User: My target is the small subunit of exodeoxyribonuclease 7 from an unclassified Caldilineaceae bacterium, or possibly one domain of it.

Target sequence: MEHNTESPTEQEQLPFEEAIRRLEQVVKDLESGDKTLDEALALYEEGKKLSALCDRYLQQAELKLKQWDDDATEVVDSYAEDTPI

Starting minibinder: SSSSSSSSSSRAAIILAQIIEVRKEMEAIQAQMDQIKKALKLLEELIEGTEGEAAEILKRLRNRAENILERLKKQMKKRKKKLKKLIKELAQ

Backbone model:
Amino acid sequence: MEHNTESPTEQEQLPFEEAIRRLEQVVKDLESGDKTLDEALALYEEGKKLSALCDRYLQQAELKLKQWDDDATEVVDSYAEDTPI
Amino acid sequence: SSSSSSSSSSRAAIILAQIIEVRKEMEAIQAQMDQIKKALKLLEELIEGTEGEAAEILKRLRNRAENILERLKKQMKKRKKKLKKLIKELAQ
Repeated sequence: MEHNTESPTEQEQLPFEEAIRRLEQVVKDLESGDKTLDEALALYEEGKKLSALCDRYLQQAELKLKQWDDDATEVVDSYAEDTPI
Repeated sequence: SSSSSSSSSSRAAIILAQIIEVRKEMEAIQAQMDQIKKALKLLEELIEGTEGEAAEILKRLRNRAENILERLKKQMKKRKKKLKKLIKELAQ
């Protein structure tokens, strides 16, 4: 039924700055060393997801940059006035 | 007919459309630069107060964000040059 379509998963739309803050907190919590095994595993998995989210955000920005550079295809092929005669 | 006036008007309309497109791209680039700058300020603050693996993770993100900012600045520079060229052509 609506197992995949019905989901209020707007929390994946985490802003980059918030993802960075949460990643820092997760790593600090892991480093404190006072967690149970189950808690440490859950924090580790969350830290991996947050790190991937941060990397994906930066990767999307890099792809956008590449698209803007590839928009150089709108540059006319004739470079007739690239020579200062 | 009215080739001198009509030719200038058609060319002007084409150049104006190109200017509008370049300005839209510059707005998008600026918005991304602003967001990356905010992230960099946060990263620098957090790195200063952090040690160990957390600091290393944050430094990796900061270095990547700095690289992205430099590339965004280059793209903005390209658009500014293109805009100046289009404005100069419009004035002809």

Where does the binder sit?

Advisor: Its two helices lie along a helical surface of the target, which mixes nonpolar residues such as F16, I20, V27, L58, L65 and W68 with acidic ones such as E17, D55 and E62. All structures and binding effects here are computed, not measured.

User: With R79K, does the binder still hold onto the target as well?

Advisor: Yes, just as well in the prediction. Lysine keeps arginine's hydrogen bond to the backbone of target W68 and also rests against that residue, so either long, basic side chain seems to serve. The starting binder remains the working design.

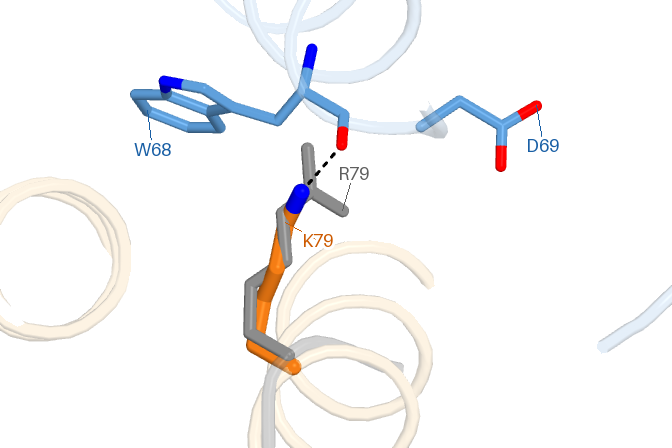
R79K beside target W68 and D69, with the old binder overlaid on the new pose: old side chain gray, new one orange, target residues blue. Only one of the repeated predictions is pictured each time, with dashes for its possible hydrogen bonds; the text follows the consensus of the predictions, so the two can differ.

User: I'm considering ordering R64W. Does it bind better or worse?

Advisor: Worse; predicted binding drops. On the second helix, arginine forms salt bridges with target D55 and E62 and leans on target L58. The mutant cannot be placed reliably, but tryptophan has no charge to offer those acids, a likely cause.

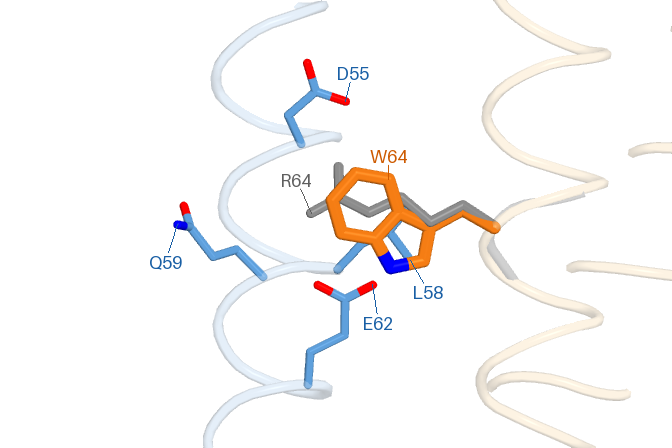
R64W overlaid on the earlier pose, with target D55, L58, Q59 and E62.

User: Does E25D hurt binding?

Advisor: No, computed binding is essentially unchanged. The first-helix glutamate lies near the like-charged target D71, while the shorter aspartate only grazes target W68. Neither substitution nor original shows an advantage, so E25 stays.

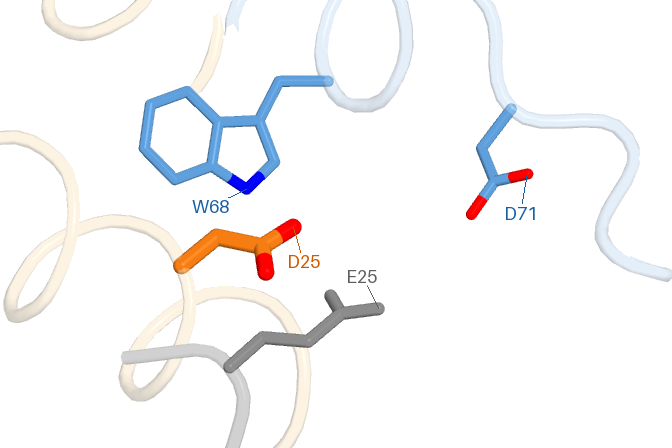
E25D with target W68 and D71.

User: Does a mutant with L42E and I68L hold on as well?

Advisor: No, it is predicted to hold less well. Binder L42 lies against target E17 and R21, and binder I68 against target L58, A61 and E62. One substitution puts charge into a packing position and the other moves a branch point. Either could be responsible, and the new pose is uncertain.

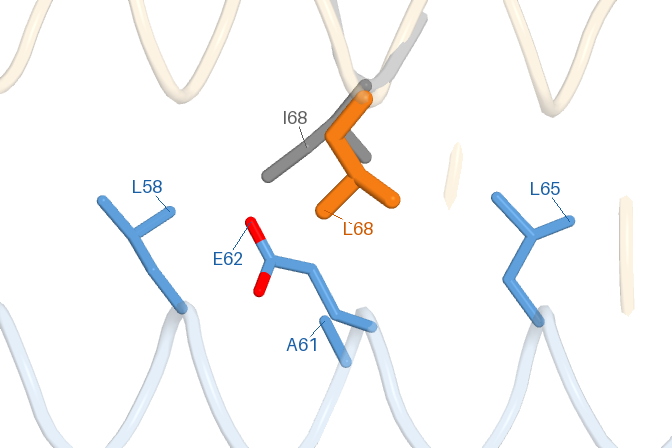
I68L with target L58, A61, E62 and L65.

User: Would A54K be a better or worse one to order?

Advisor: Worse, according to the prediction. This second-helix alanine touches target V27, and its backbone hydrogen-bonds to target E31. No dependable pose emerges for lysine, though a charge may be unwelcome beside the nonpolar valine.

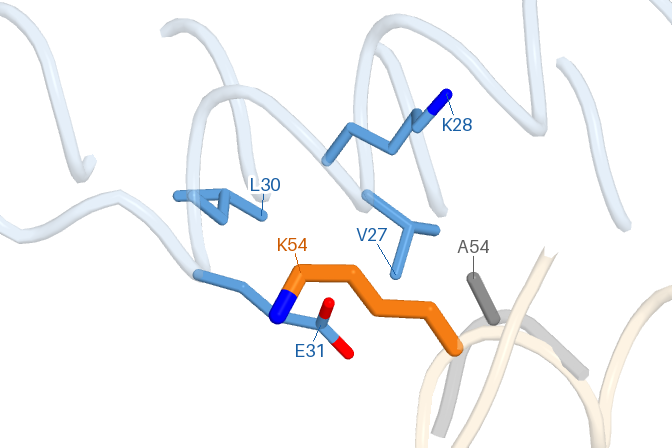
A54K overlaid on the earlier pose, with target V27, K28, L30 and E31.

User: Does K85E do any harm?

Advisor: No, modelled binding stays about level. Late in the second helix, neither residue makes lasting contact with the target, which probably explains why reversing the charge matters so little. The working design is unchanged.

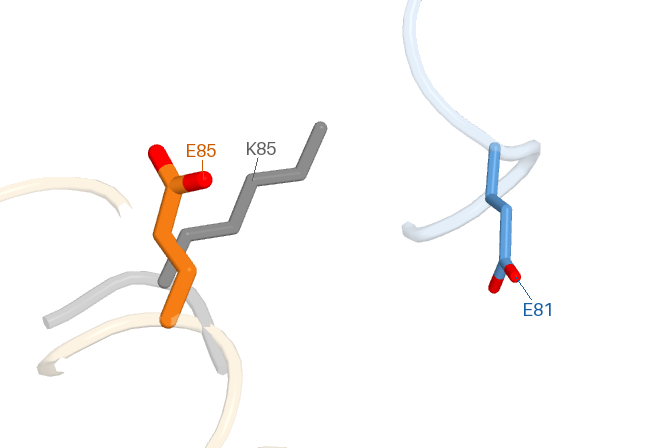
K85E with target E81.

User: Does L42I keep the same hold?

Advisor: Yes, the predicted hold is comparable. Isoleucine preserves the size and nonpolar character of the leucine lying against target E17 and R21. Its placement is uncertain, however, so I cannot say those contacts survive. Leucine stays.

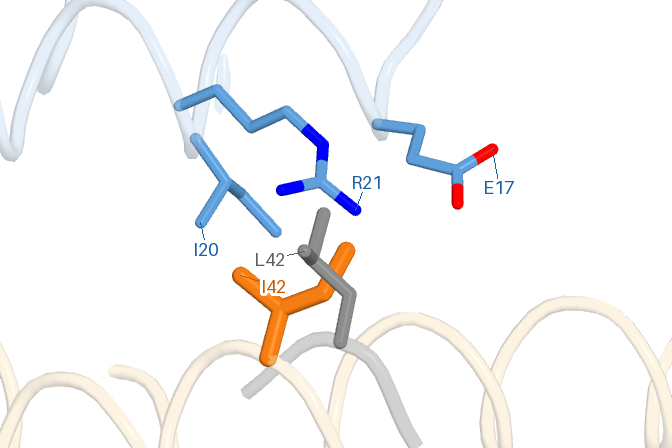
L42I with target E17, I20 and R21.

User: If I order Q75N, should I expect better or worse binding?

Advisor: Neither; expect about the same. Glutamine rests on target W68 and D69. The shorter asparagine sits against target L65 and W68 and hydrogen-bonds to the D69 backbone. This looks like an even trade and is not carried forward.

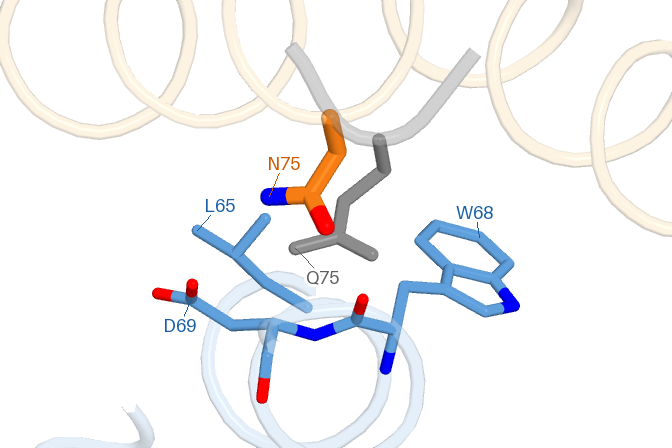
Q75N with target L65, W68 and D69.

User: Does I29M hurt?

Advisor: No, it is predicted to help, and it joins the working design. Both residues meet target W68 from the first helix, but unbranched, flexible methionine may fit the ring better. Binder E25 now also rests on W68, while binder Q75 loses that contact.

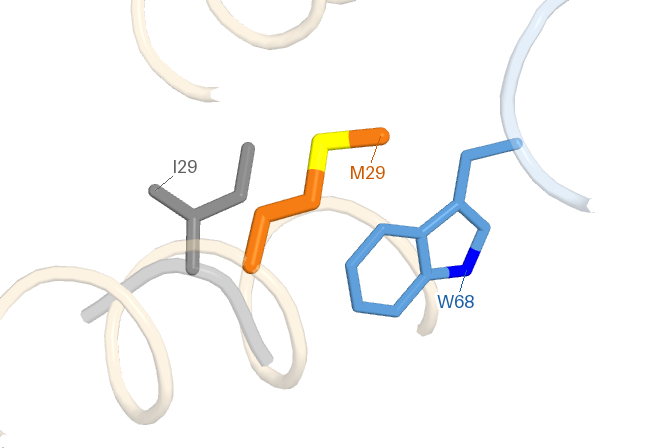
I29M with target W68.

User: Does adding R71L preserve that hold?

Advisor: No, the computed hold weakens. This second-helix arginine lies against target L65. Leucine might seem a natural partner there, but the mutant has no trustworthy pose. Arginine's reach or its charge near an acidic stretch of the target may matter.

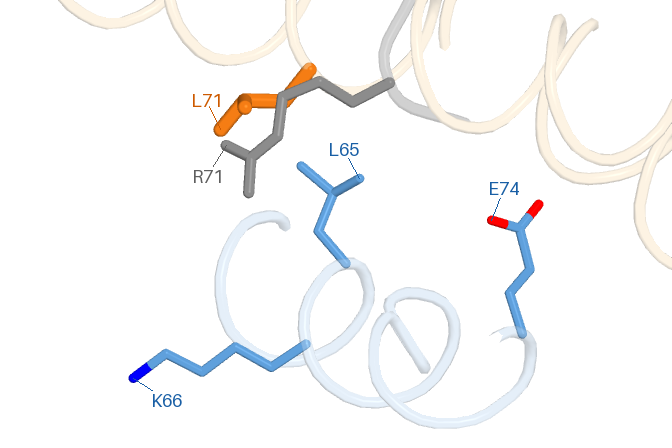
R71L with target L65, K66 and E74.

User: Is K74R better or worse as a candidate to order?

Advisor: Neither; the prediction is about the same. Lysine only brushes target E74, and arginine finds no consistent partner, so this second-helix position seems peripheral. Lysine stays.

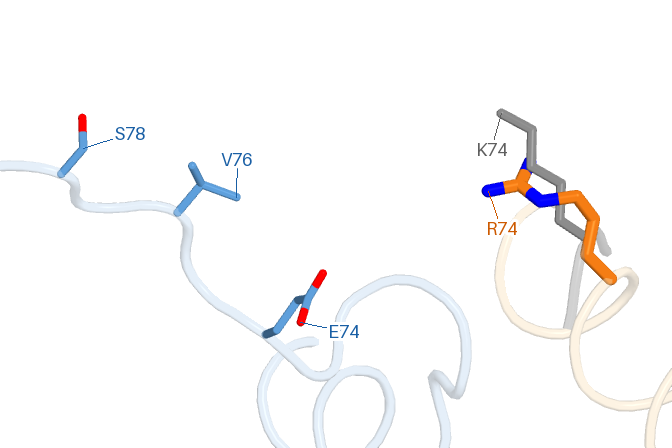
K74R with target E74, V76 and S78.

User: Is E25S harmful?

Advisor: Yes, it lowers predicted binding. In the working design, glutamate rests on target W68. Serine may be too small to cover the ring, although the shortish aspartate was tolerated before I29M. With the mutant's pose unresolved, that explanation is tentative.

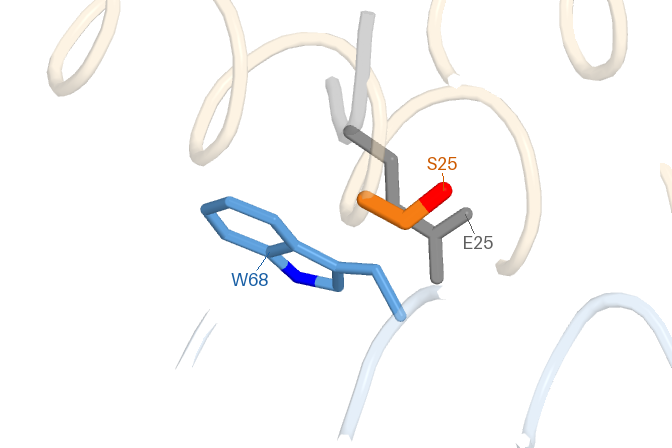
E25S with target W68.

User: Does R71W hold on as well as the working design?

Advisor: No, less well in the prediction. Tryptophan replaces arginine's contact with target L65 with no clearly defined arrangement. Since leucine also loses ground, nonpolar bulk alone apparently cannot stand in for this long, charged side chain.

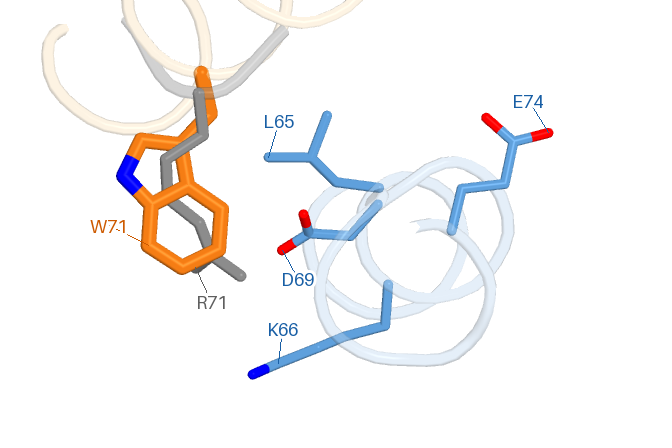
R71W with target L65, K66, D69 and E74.

User: What about ordering A54W: better or worse?

Advisor: Better; predicted binding improves, and the working design takes it. Where alanine touches target V27, tryptophan spreads across target V27, L30, Y44, G47 and K48, and the pose shifts. The broad ring probably fills a largely nonpolar hollow. That suggests lysine's trouble here is its charge or shape, not simply its size.

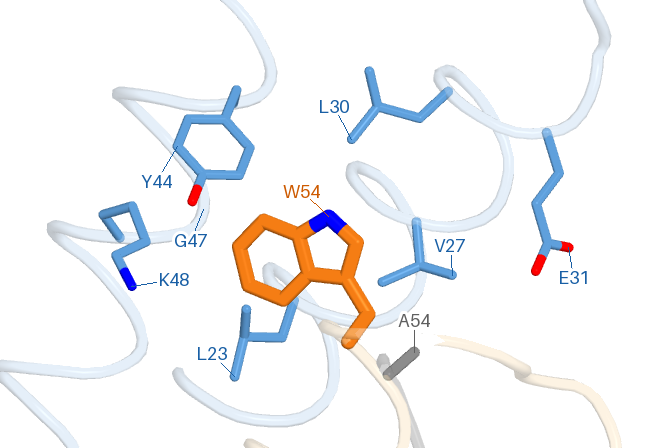
A54W with target L23, V27, L30, E31, Y44, G47 and K48.

User: Do Q35E and K85A together hurt binding?

Advisor: No, they help computed binding, and both are kept. On the first helix, glutamine hydrogen-bonds to target Y57. Glutamate instead rests on target F16 and hydrogen-bonds to the backbone of F16 and E17. An acid suits the exposed backbone NH groups at a helix's start, perhaps outweighing repulsion from E17. Binder position 85 stays out of contact, but neither substitution is tested alone.

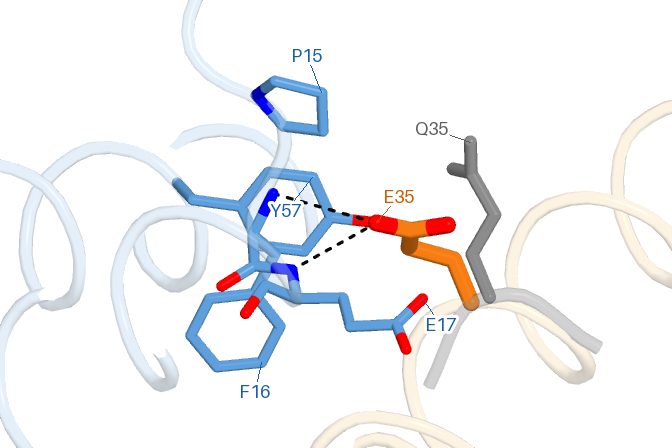
Q35E with target P15, F16, E17 and Y57.

User: Does the mutant with S3L, L58F and I68V still hold on?

Advisor: Yes, and even better in the prediction, so all three carry forward. Binder position 3, in a loop, has no stable target contact either way. At binder position 58, phenylalanine keeps leucine's contact with target L23 and adds V27, plausibly extending the nonpolar patch. The smaller binder V68 keeps target E62 and L65 but gives up L58 and A61. The credit cannot be divided.

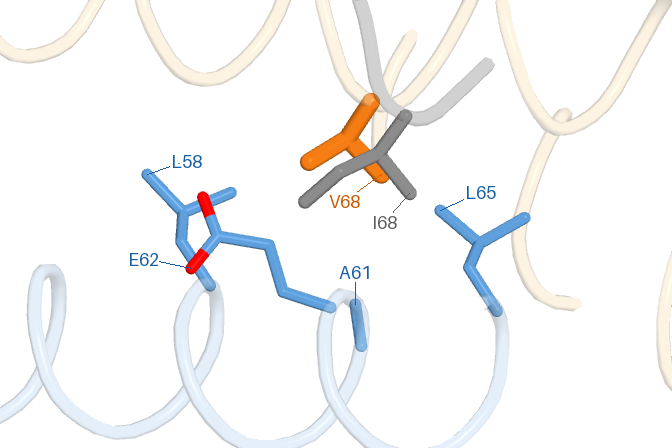
I68V with target L58, A61, E62 and L65.

User: Would ordering A39G get me better or worse binding?

Advisor: Better, as modelled, and it enters the working design. Alanine presses on target F16, whereas glycine only skims target F16, E17 and I20. Binder I36 switches from F16 to target L58. Glycine usually destabilizes helices, but removing the methyl may let the surfaces settle together; the contacts alone do not explain the gain.

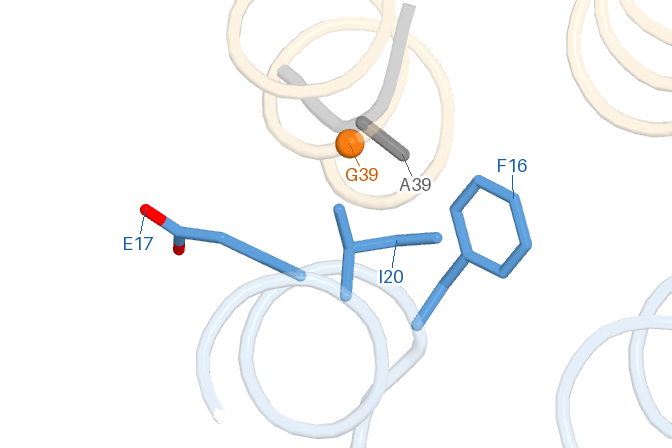
A39G with target F16, E17 and I20.

User: Does combining Q32L, I57L and K82Q hurt?

Advisor: No, predicted binding is essentially unchanged. Binder L32 adds target Y57 and W68 to glutamine's contact with A61. Binder L57 sits more firmly on target S51, and binder position 82 remains unengaged. Binder E53 stops packing against target Y44, possibly offsetting the gains. None of these substitutions is kept.

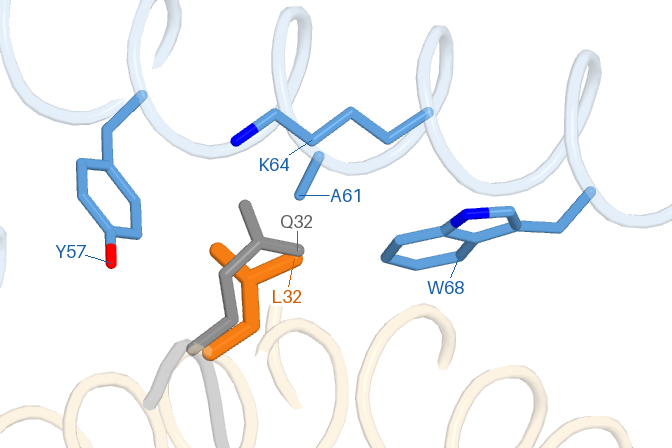
Q32L with target Y57, A61, K64 and W68.

User: With E35K, G49N and R71K, is the hold as good?

Advisor: No, it is predicted to weaken, so the working design stands. Binder K35 lies against target Y57 and loses glutamate's hydrogen bond to the E17 backbone. Binder position 49 still just grazes target E31, and K71 retains target L65, while binder I36 leaves target L58. The lost hydrogen bond is a plausible cause, but these substitutions are not separated.

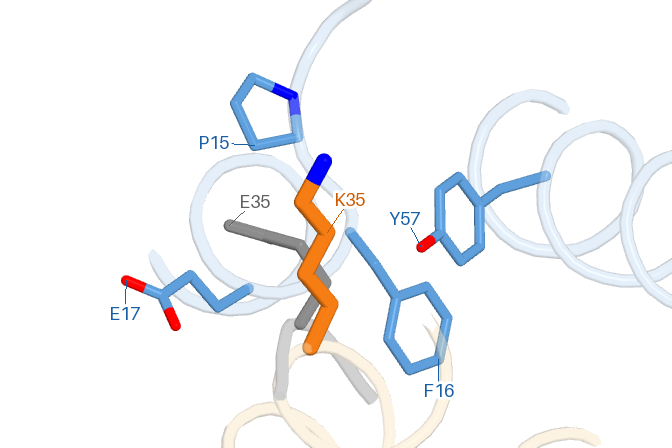
E35K with target P15, F16, E17 and Y57.

User: Which design comes out best overall?

Advisor: The one carrying S3L, I29M, Q35E, A39G, A54W, L58F, I68V and K85A. Its predicted binding is far better than the starting binder's, and its interface is modelled with confidence.

Final sequence: SSLSSSSSSSRAAIILAQIIEVRKEMEAMQAQMDEIKKGLKLLEELIEGTEGEWAEIFKRLRNRAENVLERLKKQMKKRKKKLKALIKELAQ

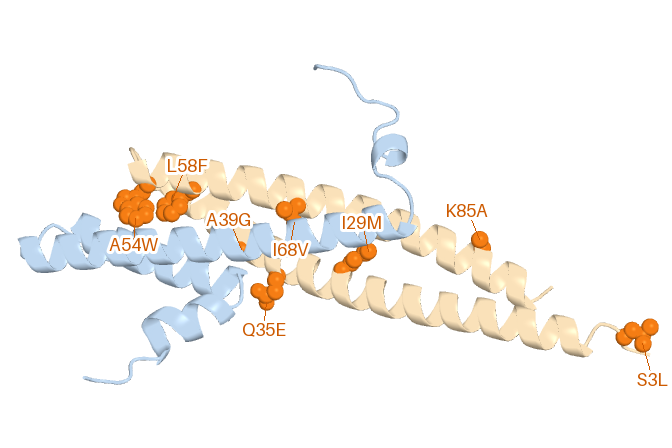
The whole final complex, with the target pale blue, the binder pale orange and side chains that differ from the start as orange spheres.

User: So what does this target want from a binder?

Advisor: The predictions favor nonpolar side chains shaped to each patch. Binder W54 covers the hollow around target V27, L30 and Y44, with binder F58 alongside on target L23 and V27. Methionine at binder position 29 suits target W68, flanked by binder E25. Binder L42 and L43 cover target I20, while tiny G39 is preferred opposite target F16.

They also favor well-placed charges: binder R64 between target D55 and E62, and binder R71 across target L65. Binder E35 at the target's E17 backbone belongs to the best design too, though its evidence, like that for F58 and V68, comes from combined substitutions.

On the binder, the predictions argue against tryptophan at 64, leucine or tryptophan at 71, lysine at 54 and serine at 25. The combinations containing L42E or E35K also fare worse. The swaps tried alone at 74, 75, 79 and 85 make little computed difference.